Engineer: The target is a Radical SAM core domain-containing protein from Nitrospira sp. KM1, possibly just one domain of it: MNYDLMKDLVGMGANLTMNTTVNYDQLMDLLAIAKVSGSHITIGFAVSYDHLRELATIGGNQITFVL

The starting antibody Fv is: VH: QVQLVQSGAEVKKPGSSVKVSCKASGGSSTDLIIGWVRQAPGQGLEWVGSVFLFYNKANYARKFQGRVTITADKSSNIAYMELTSLRFEDTAVYYCAREVYRYSSSSGSGLSFVLDVWGQGTTVTVSS VL: QSALTQPPSASGSPGQSVTISCTGTYNDIGDRKYVSWYQQHAGKVPKLMIFENNKRASGVPDRFSGSKSGNTASLTVSGLQAEDEADYYCSSFNWFSNPTVFGGGTKLTVL

Modelled complex:
Amino acid sequence: MNYDLMKDLVGMGANLTMNTTVNYDQLMDLLAIAKVSGSHITIGFAVSYDHLRELATIGGNQITFVL
Amino acid sequence: QVQLVQSGAEVKKPGSSVKVSCKASGGSSTDLIIGWVRQAPGQGLEWVGSVFLFYNKANYARKFQGRVTITADKSSNIAYMELTSLRFEDTAVYYCAREVYRYSSSSGSGLSFVLDVWGQGTTVTVSS
Amino acid sequence: QSALTQPPSASGSPGQSVTISCTGTYNDIGDRKYVSWYQQHAGKVPKLMIFENNKRASGVPDRFSGSKSGNTASLTVSGLQAEDEADYYCSSFNWFSNPTVFGGGTKLTVL
Repeated sequence: MNYDLMKDLVGMGANLTMNTTVNYDQLMDLLAIAKVSGSHITIGFAVSYDHLRELATIGGNQITFVL
Repeated sequence: QVQLVQSGAEVKKPGSSVKVSCKASGGSSTDLIIGWVRQAPGQGLEWVGSVFLFYNKANYARKFQGRVTITADKSSNIAYMELTSLRFEDTAVYYCAREVYRYSSSSGSGLSFVLDVWGQGTTVTVSS
Repeated sequence: QSALTQPPSASGSPGQSVTISCTGTYNDIGDRKYVSWYQQHAGKVPKLMIFENNKRASGVPDRFSGSKSGNTASLTVSGLQAEDEADYYCSSFNWFSNPTVFGGGTKLTVL
């Protein structure tokens, strides 16, 4: 999935279930866009423990992890 | 370089509605977010909400949900804030400002929204 | 309602340093949170001074500095000048309340 397409979909208010990785900076961009658009982001790939804690702190109730 | 120009002052009666406009110029970006901040006389700053100009998707402060509608027209680069059921405590200067998200991958990684470019403000007076 | 607490006033004489505090919860100012500071002169629009806790916005003199420790952010104005007399607001991002939250503001008086 093209990252630019992901940004566009989140900006439009679509919820994403992400089964493939993006780099961490890209994920931060998606969360920032989602906060304004109201989109929910589901992380379907593995991330480090430190990244999980940070994503949970930033994303709050707009993020879901598949563990 | 982005500049924000707002509509003129408004005088409204309690129970009515006001719609303030904010025209963005000096750039066109799919990432442009317009935030709205109000300031009652002698009071502090209060964030009202924000909108993606391109996507017309808005987010609101909980205090204003149900009374505020923030919209955008990407063809004209104008954002709007409409506040309904006006009370006389809604008397304030209403600012639009460009919201920019900031993050850092260094120690202390995080995400924030900052308001780096401000409109001139629109005075809304609610009086009987 | 502000989740960020600032003193309502602060003062100092020309040439001195003044520090304005901004206290919140862990979710407001704690680990991985960034604080911004805005200056507003009477009758003027607010101006971004500090972002990302300690970074100065373009054109801001280096006598303005920001820091953060625990759940408290601080704005320090050194070499205080008459034109520094203004209201100062801290701001943070909190997913659990609002994307942008302002402190109540601090009126800085130059004596």

Where does it sit?

Analyst: On a mostly helical surface, where the target's M12, A32, I33, V36 and I58 offer nonpolar contact among the charged D8, D25, D29, K35 and E54. Numbering is sequential along each chain, and residues without a chain label are the target's. Every structure and binding effect here is computed, not measured.

Engineer: What does heavy-chain Y101→L + G110→W do?

Analyst: Predicted affinity decreases sharply, and no reliable binding mode emerges. In CDR-H3, the tyrosine lies against D29 and A32, while the glycine grazes I58. Losing the ring or crowding the loop with tryptophan could each be responsible.

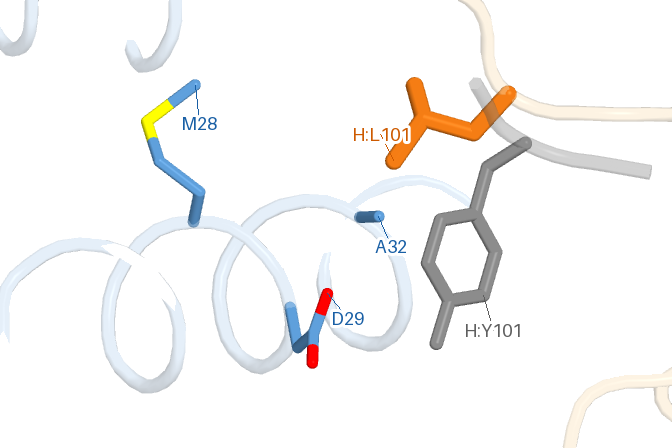
Heavy-chain Y101→L near M28, D29 and A32, with the old side chain gray, the new one orange and target residues blue. Each close-up shows one of several predicted models, with close polar atoms joined by dashes; a bond that most other predictions lack is treated as absent in the text.

Engineer: And heavy-chain F113→L + light-chain R32→T?

Analyst: That is computed to be strongly unfavorable, with the docking left uncertain. The phenylalanine covers A32, K35 and V36, and the arginine forms a salt bridge with E54. Both replacements are smaller, but their effects can't be separated.

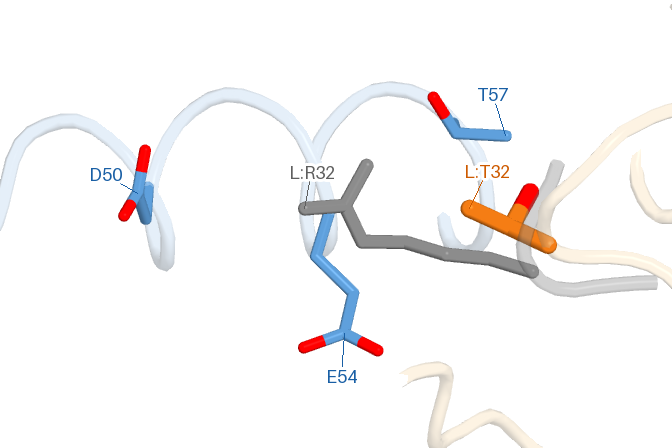
Light-chain R32→T laid onto the earlier pose, with D50, E54 and T57.

Engineer: What about heavy-chain L111→Q + F113→A?

Analyst: Predicted affinity falls steeply, and the complex has no dependable arrangement. These residues flank A32, with the leucine also reaching I58. A polar amide and a small methyl group probably leave that nonpolar patch poorly covered.

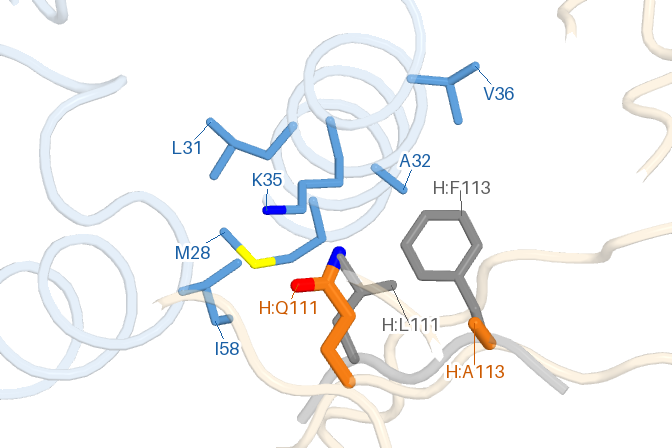
Heavy-chain L111→Q + F113→A with M28, L31, A32, K35, V36 and I58.

Engineer: How does heavy-chain F52→L fare?

Analyst: Predicted affinity increases greatly, making this the working design. Leucine meets the same I33, V36 and S37 as phenylalanine, so the smaller side chain may simply let CDR-H2 settle better. Elsewhere, heavy-chain D31 gains a salt bridge with K7, and heavy-chain Y103 loses contact with D29.

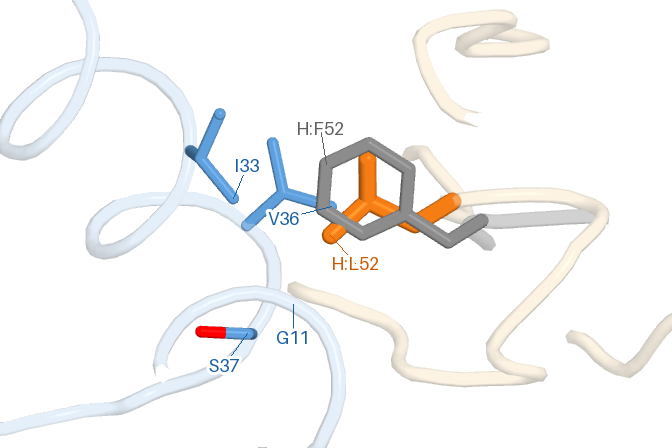
Heavy-chain F52→L beside G11, I33, V36 and S37.

Engineer: What happens with heavy-chain Y55→R + N59→P + G108→Y + G110→S?

Analyst: The set is computed to be very unfavorable, leaving no trustworthy placement. The tyrosine hydrogen-bonds to D8 and rests on G11 and M12. The asparagine bonds to the K35 backbone, which proline has no donor to do. Neither glycine holds the target, though both may matter for loop shape.

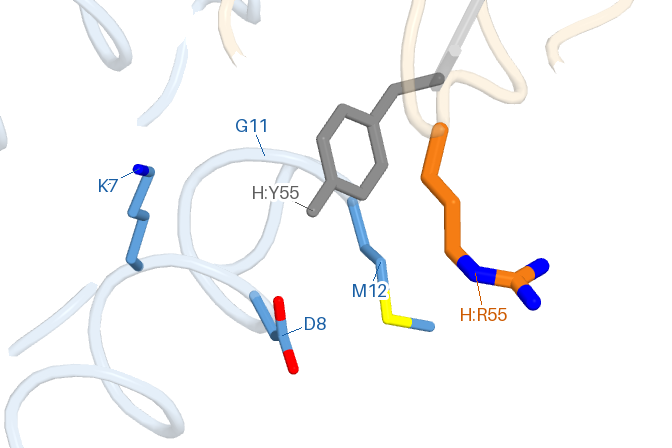
Heavy-chain Y55→R near K7, D8, G11 and M12.

Engineer: And heavy-chain Y103→D + S109→R?

Analyst: Predicted affinity is about level, so the working design stands. The tyrosine's contacts with D25 and M28 go, as does the serine's faint touch on E54, and neither new residue engages. A new salt bridge from heavy-chain R102 to D29 may compensate, although heavy-chain Y101 loses its hydrogen bond there.

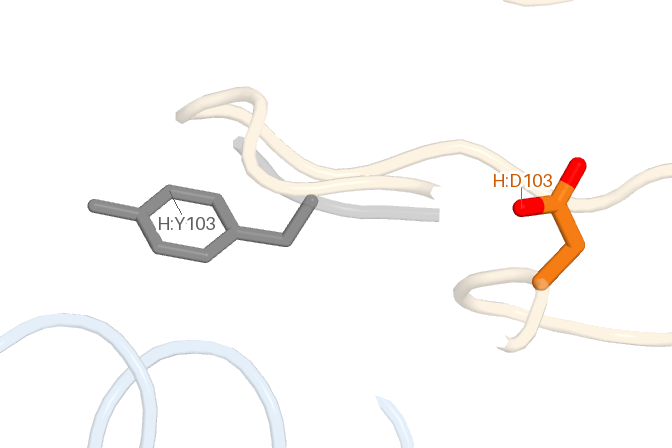
Heavy-chain Y103→D, with the old binder laid onto the new pose and no target residue close enough to draw.

Engineer: What comes of light-chain R32→Y + K33→S?

Analyst: The pair is computed to be favorable and joins the working design. In this CDR-L1 position, arginine touches only E54, whereas tyrosine spreads across R53, E54, T57 and I58. The lysine only skims T57, and serine stays clear. Broader coverage by the ring plausibly helps, though it isn't tested alone, and light-chain W95 also shifts from K35 toward T57.

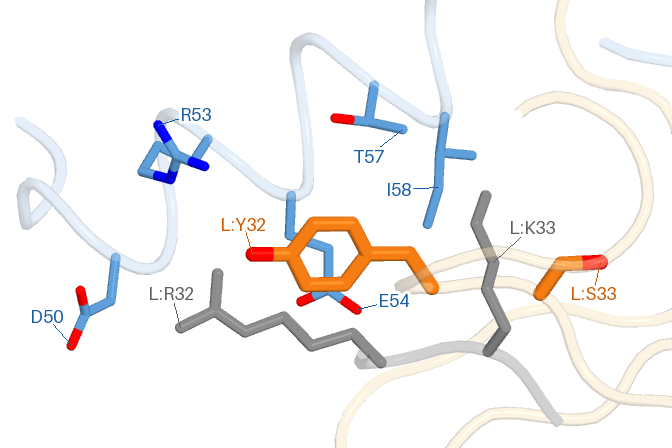
Light-chain R32→Y + K33→S with D50, R53, E54, T57 and I58.

Engineer: What about heavy-chain L52→Q + L111→Y?

Analyst: There is a large decrease in predicted affinity, with no convincing bound structure. The first leucine contacts V36 and S37, the second A32 and I58. Glutamine may be too polar for its place, or tyrosine too bulky for its own.

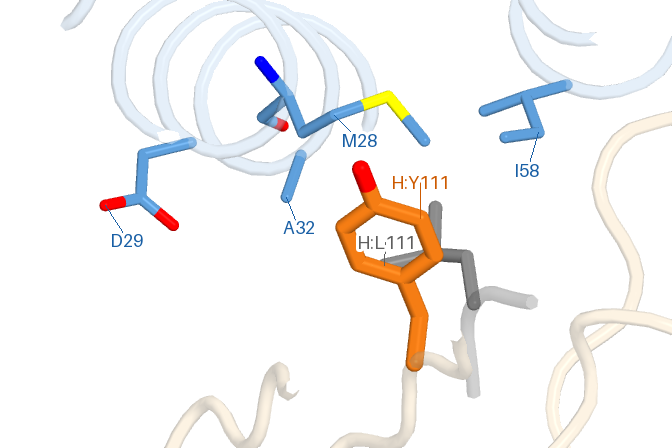
Heavy-chain L111→Y near M28, D29, A32 and I58.

Engineer: And heavy-chain Y55→I alone?

Analyst: It is computed to be highly unfavorable, and the docking becomes unreliable. Isoleucine offers neither a hydroxyl for D8 nor a flat ring to lie over G11 and M12. Hydrophobicity alone appears insufficient here.

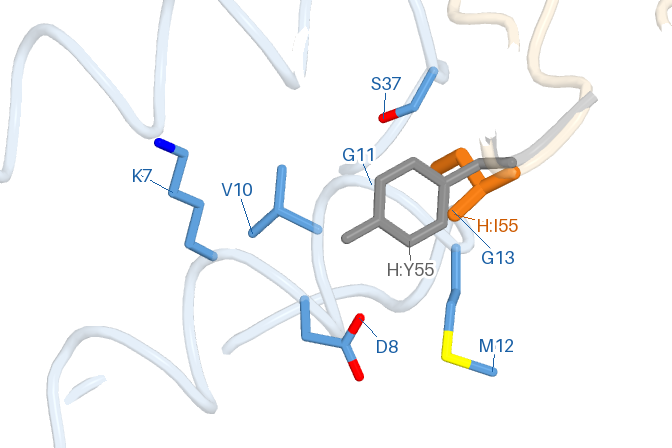
Heavy-chain Y55→I laid onto the earlier pose, with K7, D8, G11, M12 and neighboring target residues.

Engineer: What does heavy-chain V114→F do?

Analyst: It is computed to be neutral and isn't kept. Neither side chain engages the target. Nearby contacts reshuffle, with heavy-chain Y101 trading D29 and I33 for V36.

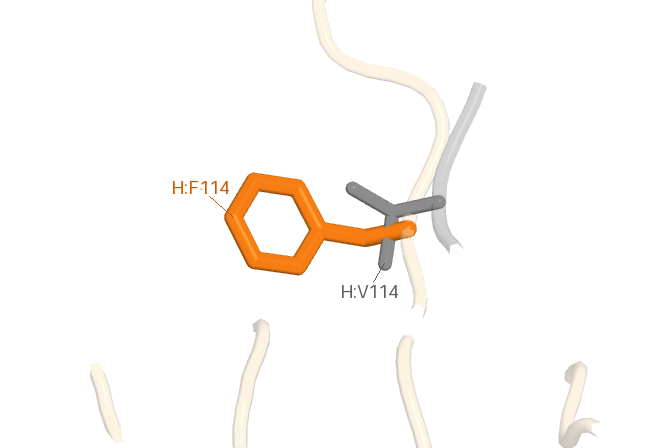
Heavy-chain V114→F, with no target residue close enough to draw.

Engineer: How about heavy-chain N59→W + light-chain W95→S?

Analyst: Predicted affinity drops a long way. The new tryptophan keeps contact with V36 but loses asparagine's bond to the K35 backbone, and heavy-chain L52 comes away from V36 and S37. The serine hydrogen-bonds to K35 and T57, yet offers far less surface than the ring that covered T57 and I58. Extra hydrogen bonds apparently don't repay the lost packing.

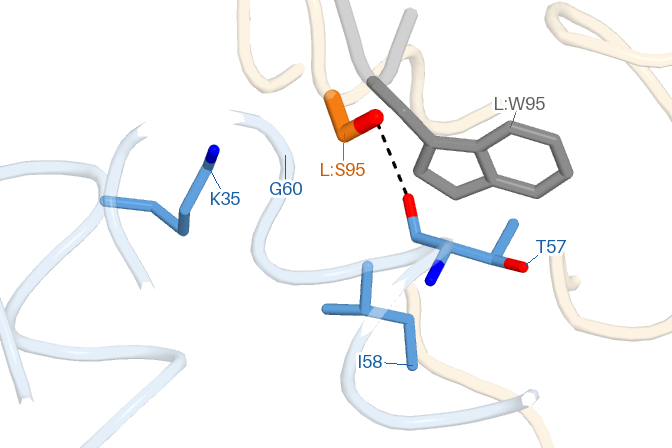
Light-chain W95→S with K35, T57, I58 and G60.

Engineer: And heavy-chain D31→T + L52→I + light-chain N54→S + N98→D?

Analyst: Together they are computed to be unfavorable. Threonine gives up the K7 salt bridge, while isoleucine retains leucine's contacts with V36 and S37. Neither light-chain position engages the target, but light-chain Y32 loses R53. No single cause can be assigned.

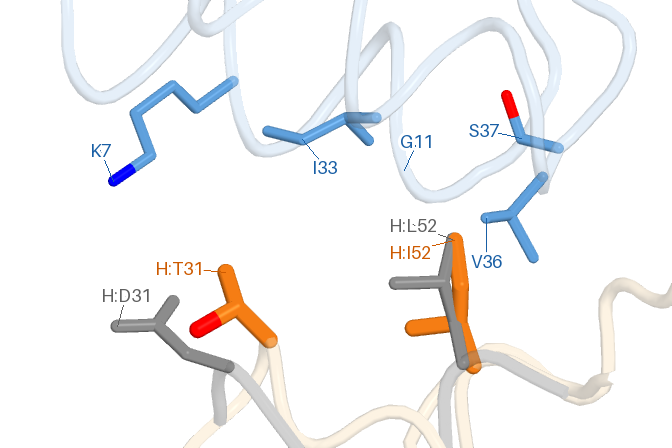
Heavy-chain L52→I + D31→T with K7, G11, I33, V36 and S37.

Engineer: What about heavy-chain V100→A + light-chain S97→E?

Analyst: Predicted affinity is essentially unchanged, and neither is retained. Both positions stay off the target before and after.

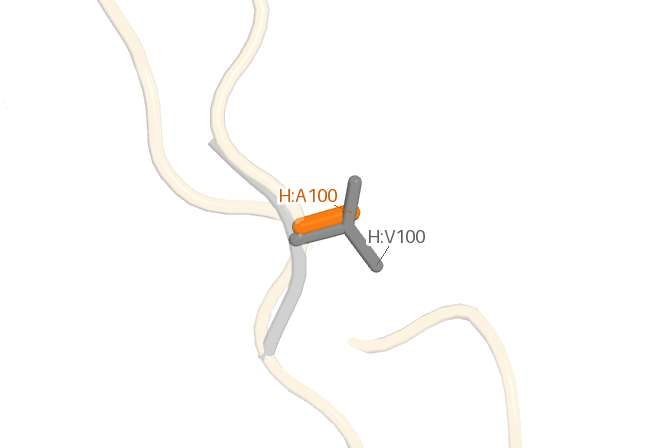
Heavy-chain V100→A, with no target residue in drawing range.

Engineer: And heavy-chain S106→G?

Analyst: The computed effect is negligible, so serine stays. This CDR-H3 position has no lasting contact either way.

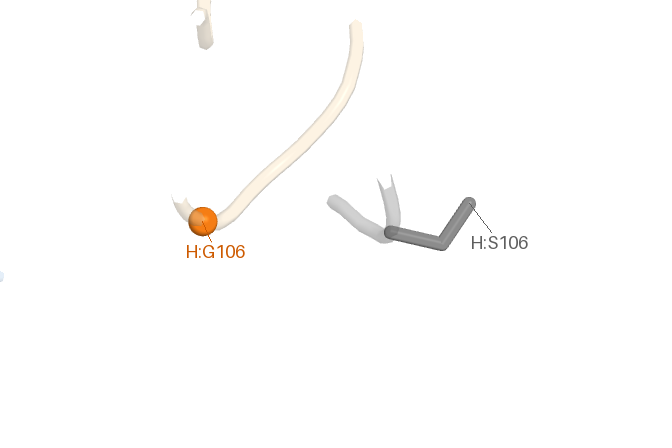
Heavy-chain S106→G, with the old binder laid onto the new pose and no target residue in drawing range.

Engineer: How does light-chain N54→S fare by itself?

Analyst: Predicted affinity holds steady, and the working design stands. This CDR-L2 residue remains out of contact, so it is an unlikely cause of the earlier combination's decline.

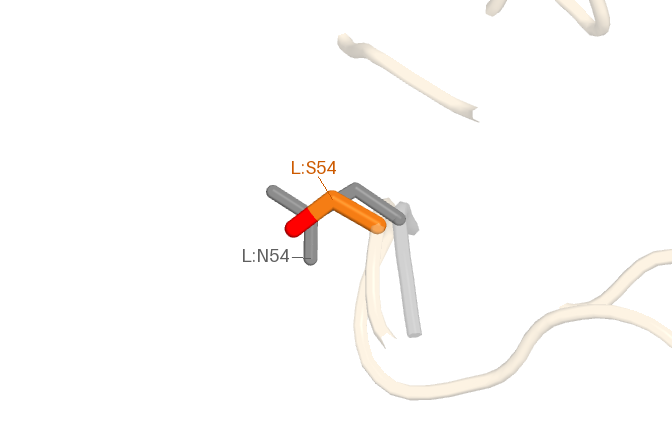
Light-chain N54→S, with no target residue near enough to show.

Engineer: What follows from heavy-chain K57→R + Y101→G + Y103→W + L111→I?

Analyst: Predicted affinity decreases. Arginine keeps M12 and S37 and adds a bond to the S37 backbone, but glycine abandons D29, A32 and I33. Tryptophan reaches A32 while losing D25, and isoleucine trades A32 for M28. Thinner coverage of that helix may outweigh the added bond.

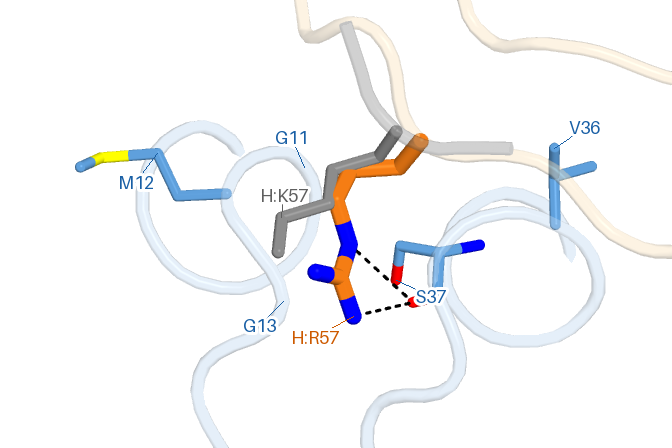
Heavy-chain K57→R with G11, M12, G13, V36 and S37.

Engineer: And heavy-chain D31→T + V100→A + V114→F + light-chain P99→E?

Analyst: This candidate is computed to be favorable and becomes the working design. Threonine exchanges the K7 salt bridge for contact with I33, while the other replacements don't engage the target. Light-chain W95 regains K35, and light-chain N98 now meets K35 and hydrogen-bonds to Q62. Each heavy-chain replacement appeared earlier in a neutral or unfavorable candidate, so the gain may come from the combination or the glutamate, perhaps through loop shape.

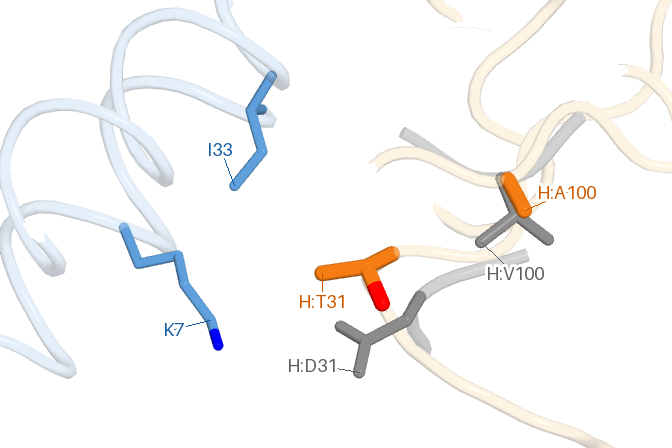
Heavy-chain D31→T + V100→A with K7 and I33.

Engineer: What does heavy-chain E99→M do?

Analyst: Predicted affinity hardly moves, so glutamate remains. Neither residue makes a persistent contact with the target.

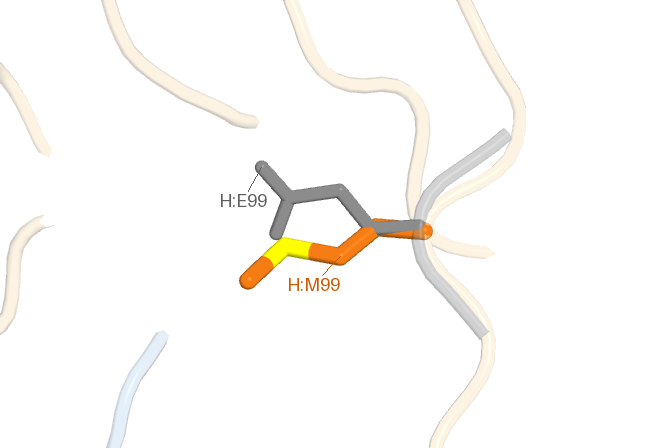
Heavy-chain E99→M, with no target residue near enough to show.

Engineer: Which design is best overall?

Analyst: The one with heavy-chain D31→T + F52→L + V100→A + V114→F and light-chain R32→Y + K33→S + P99→E. Its modelled interface is confident, and its predicted affinity is far above the start. Its sequence is: VH: QVQLVQSGAEVKKPGSSVKVSCKASGGSSTTLIIGWVRQAPGQGLEWVGSVLLFYNKANYARKFQGRVTITADKSSNIAYMELTSLRFEDTAVYYCAREAYRYSSSSGSGLSFFLDVWGQGTTVTVSS VL: QSALTQPPSASGSPGQSVTISCTGTYNDIGDYSYVSWYQQHAGKVPKLMIFENNKRASGVPDRFSGSKSGNTASLTVSGLQAEDEADYYCSSFNWFSNETVFGGGTKLTVL

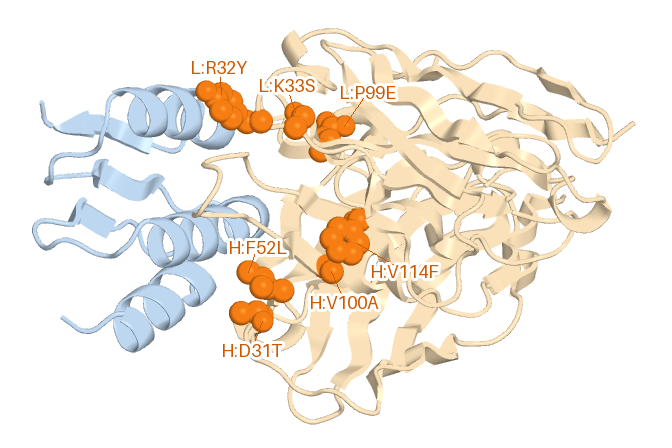
The final complex, with the target pale blue, the binder pale orange and side chains that differ from the start as orange spheres.

Engineer: So what does this target want from a binder?

Analyst: The predictions favor well-fitted nonpolar contact edged with hydrogen bonds. The clearest preferences are leucine over phenylalanine at heavy-chain 52, against I33, V36 and S37, and tyrosine at heavy-chain 55, bonding to D8 and covering G11 and M12.

Evidence from combined replacements also favors aromatic heavy-chain Y101 and F113 with aliphatic heavy-chain L111 around A32, and heavy-chain N59 bonding to the K35 backbone. Light-chain Y32 and W95 supply broad rings over T57 and I58, while light-chain N98 bonds to K35 and Q62.

The predictions argue against shrinking those rings or putting polar groups in place of the contacting leucines. Salt bridges to K7 and E54 appear dispensable, and single replacements away from the interface change little.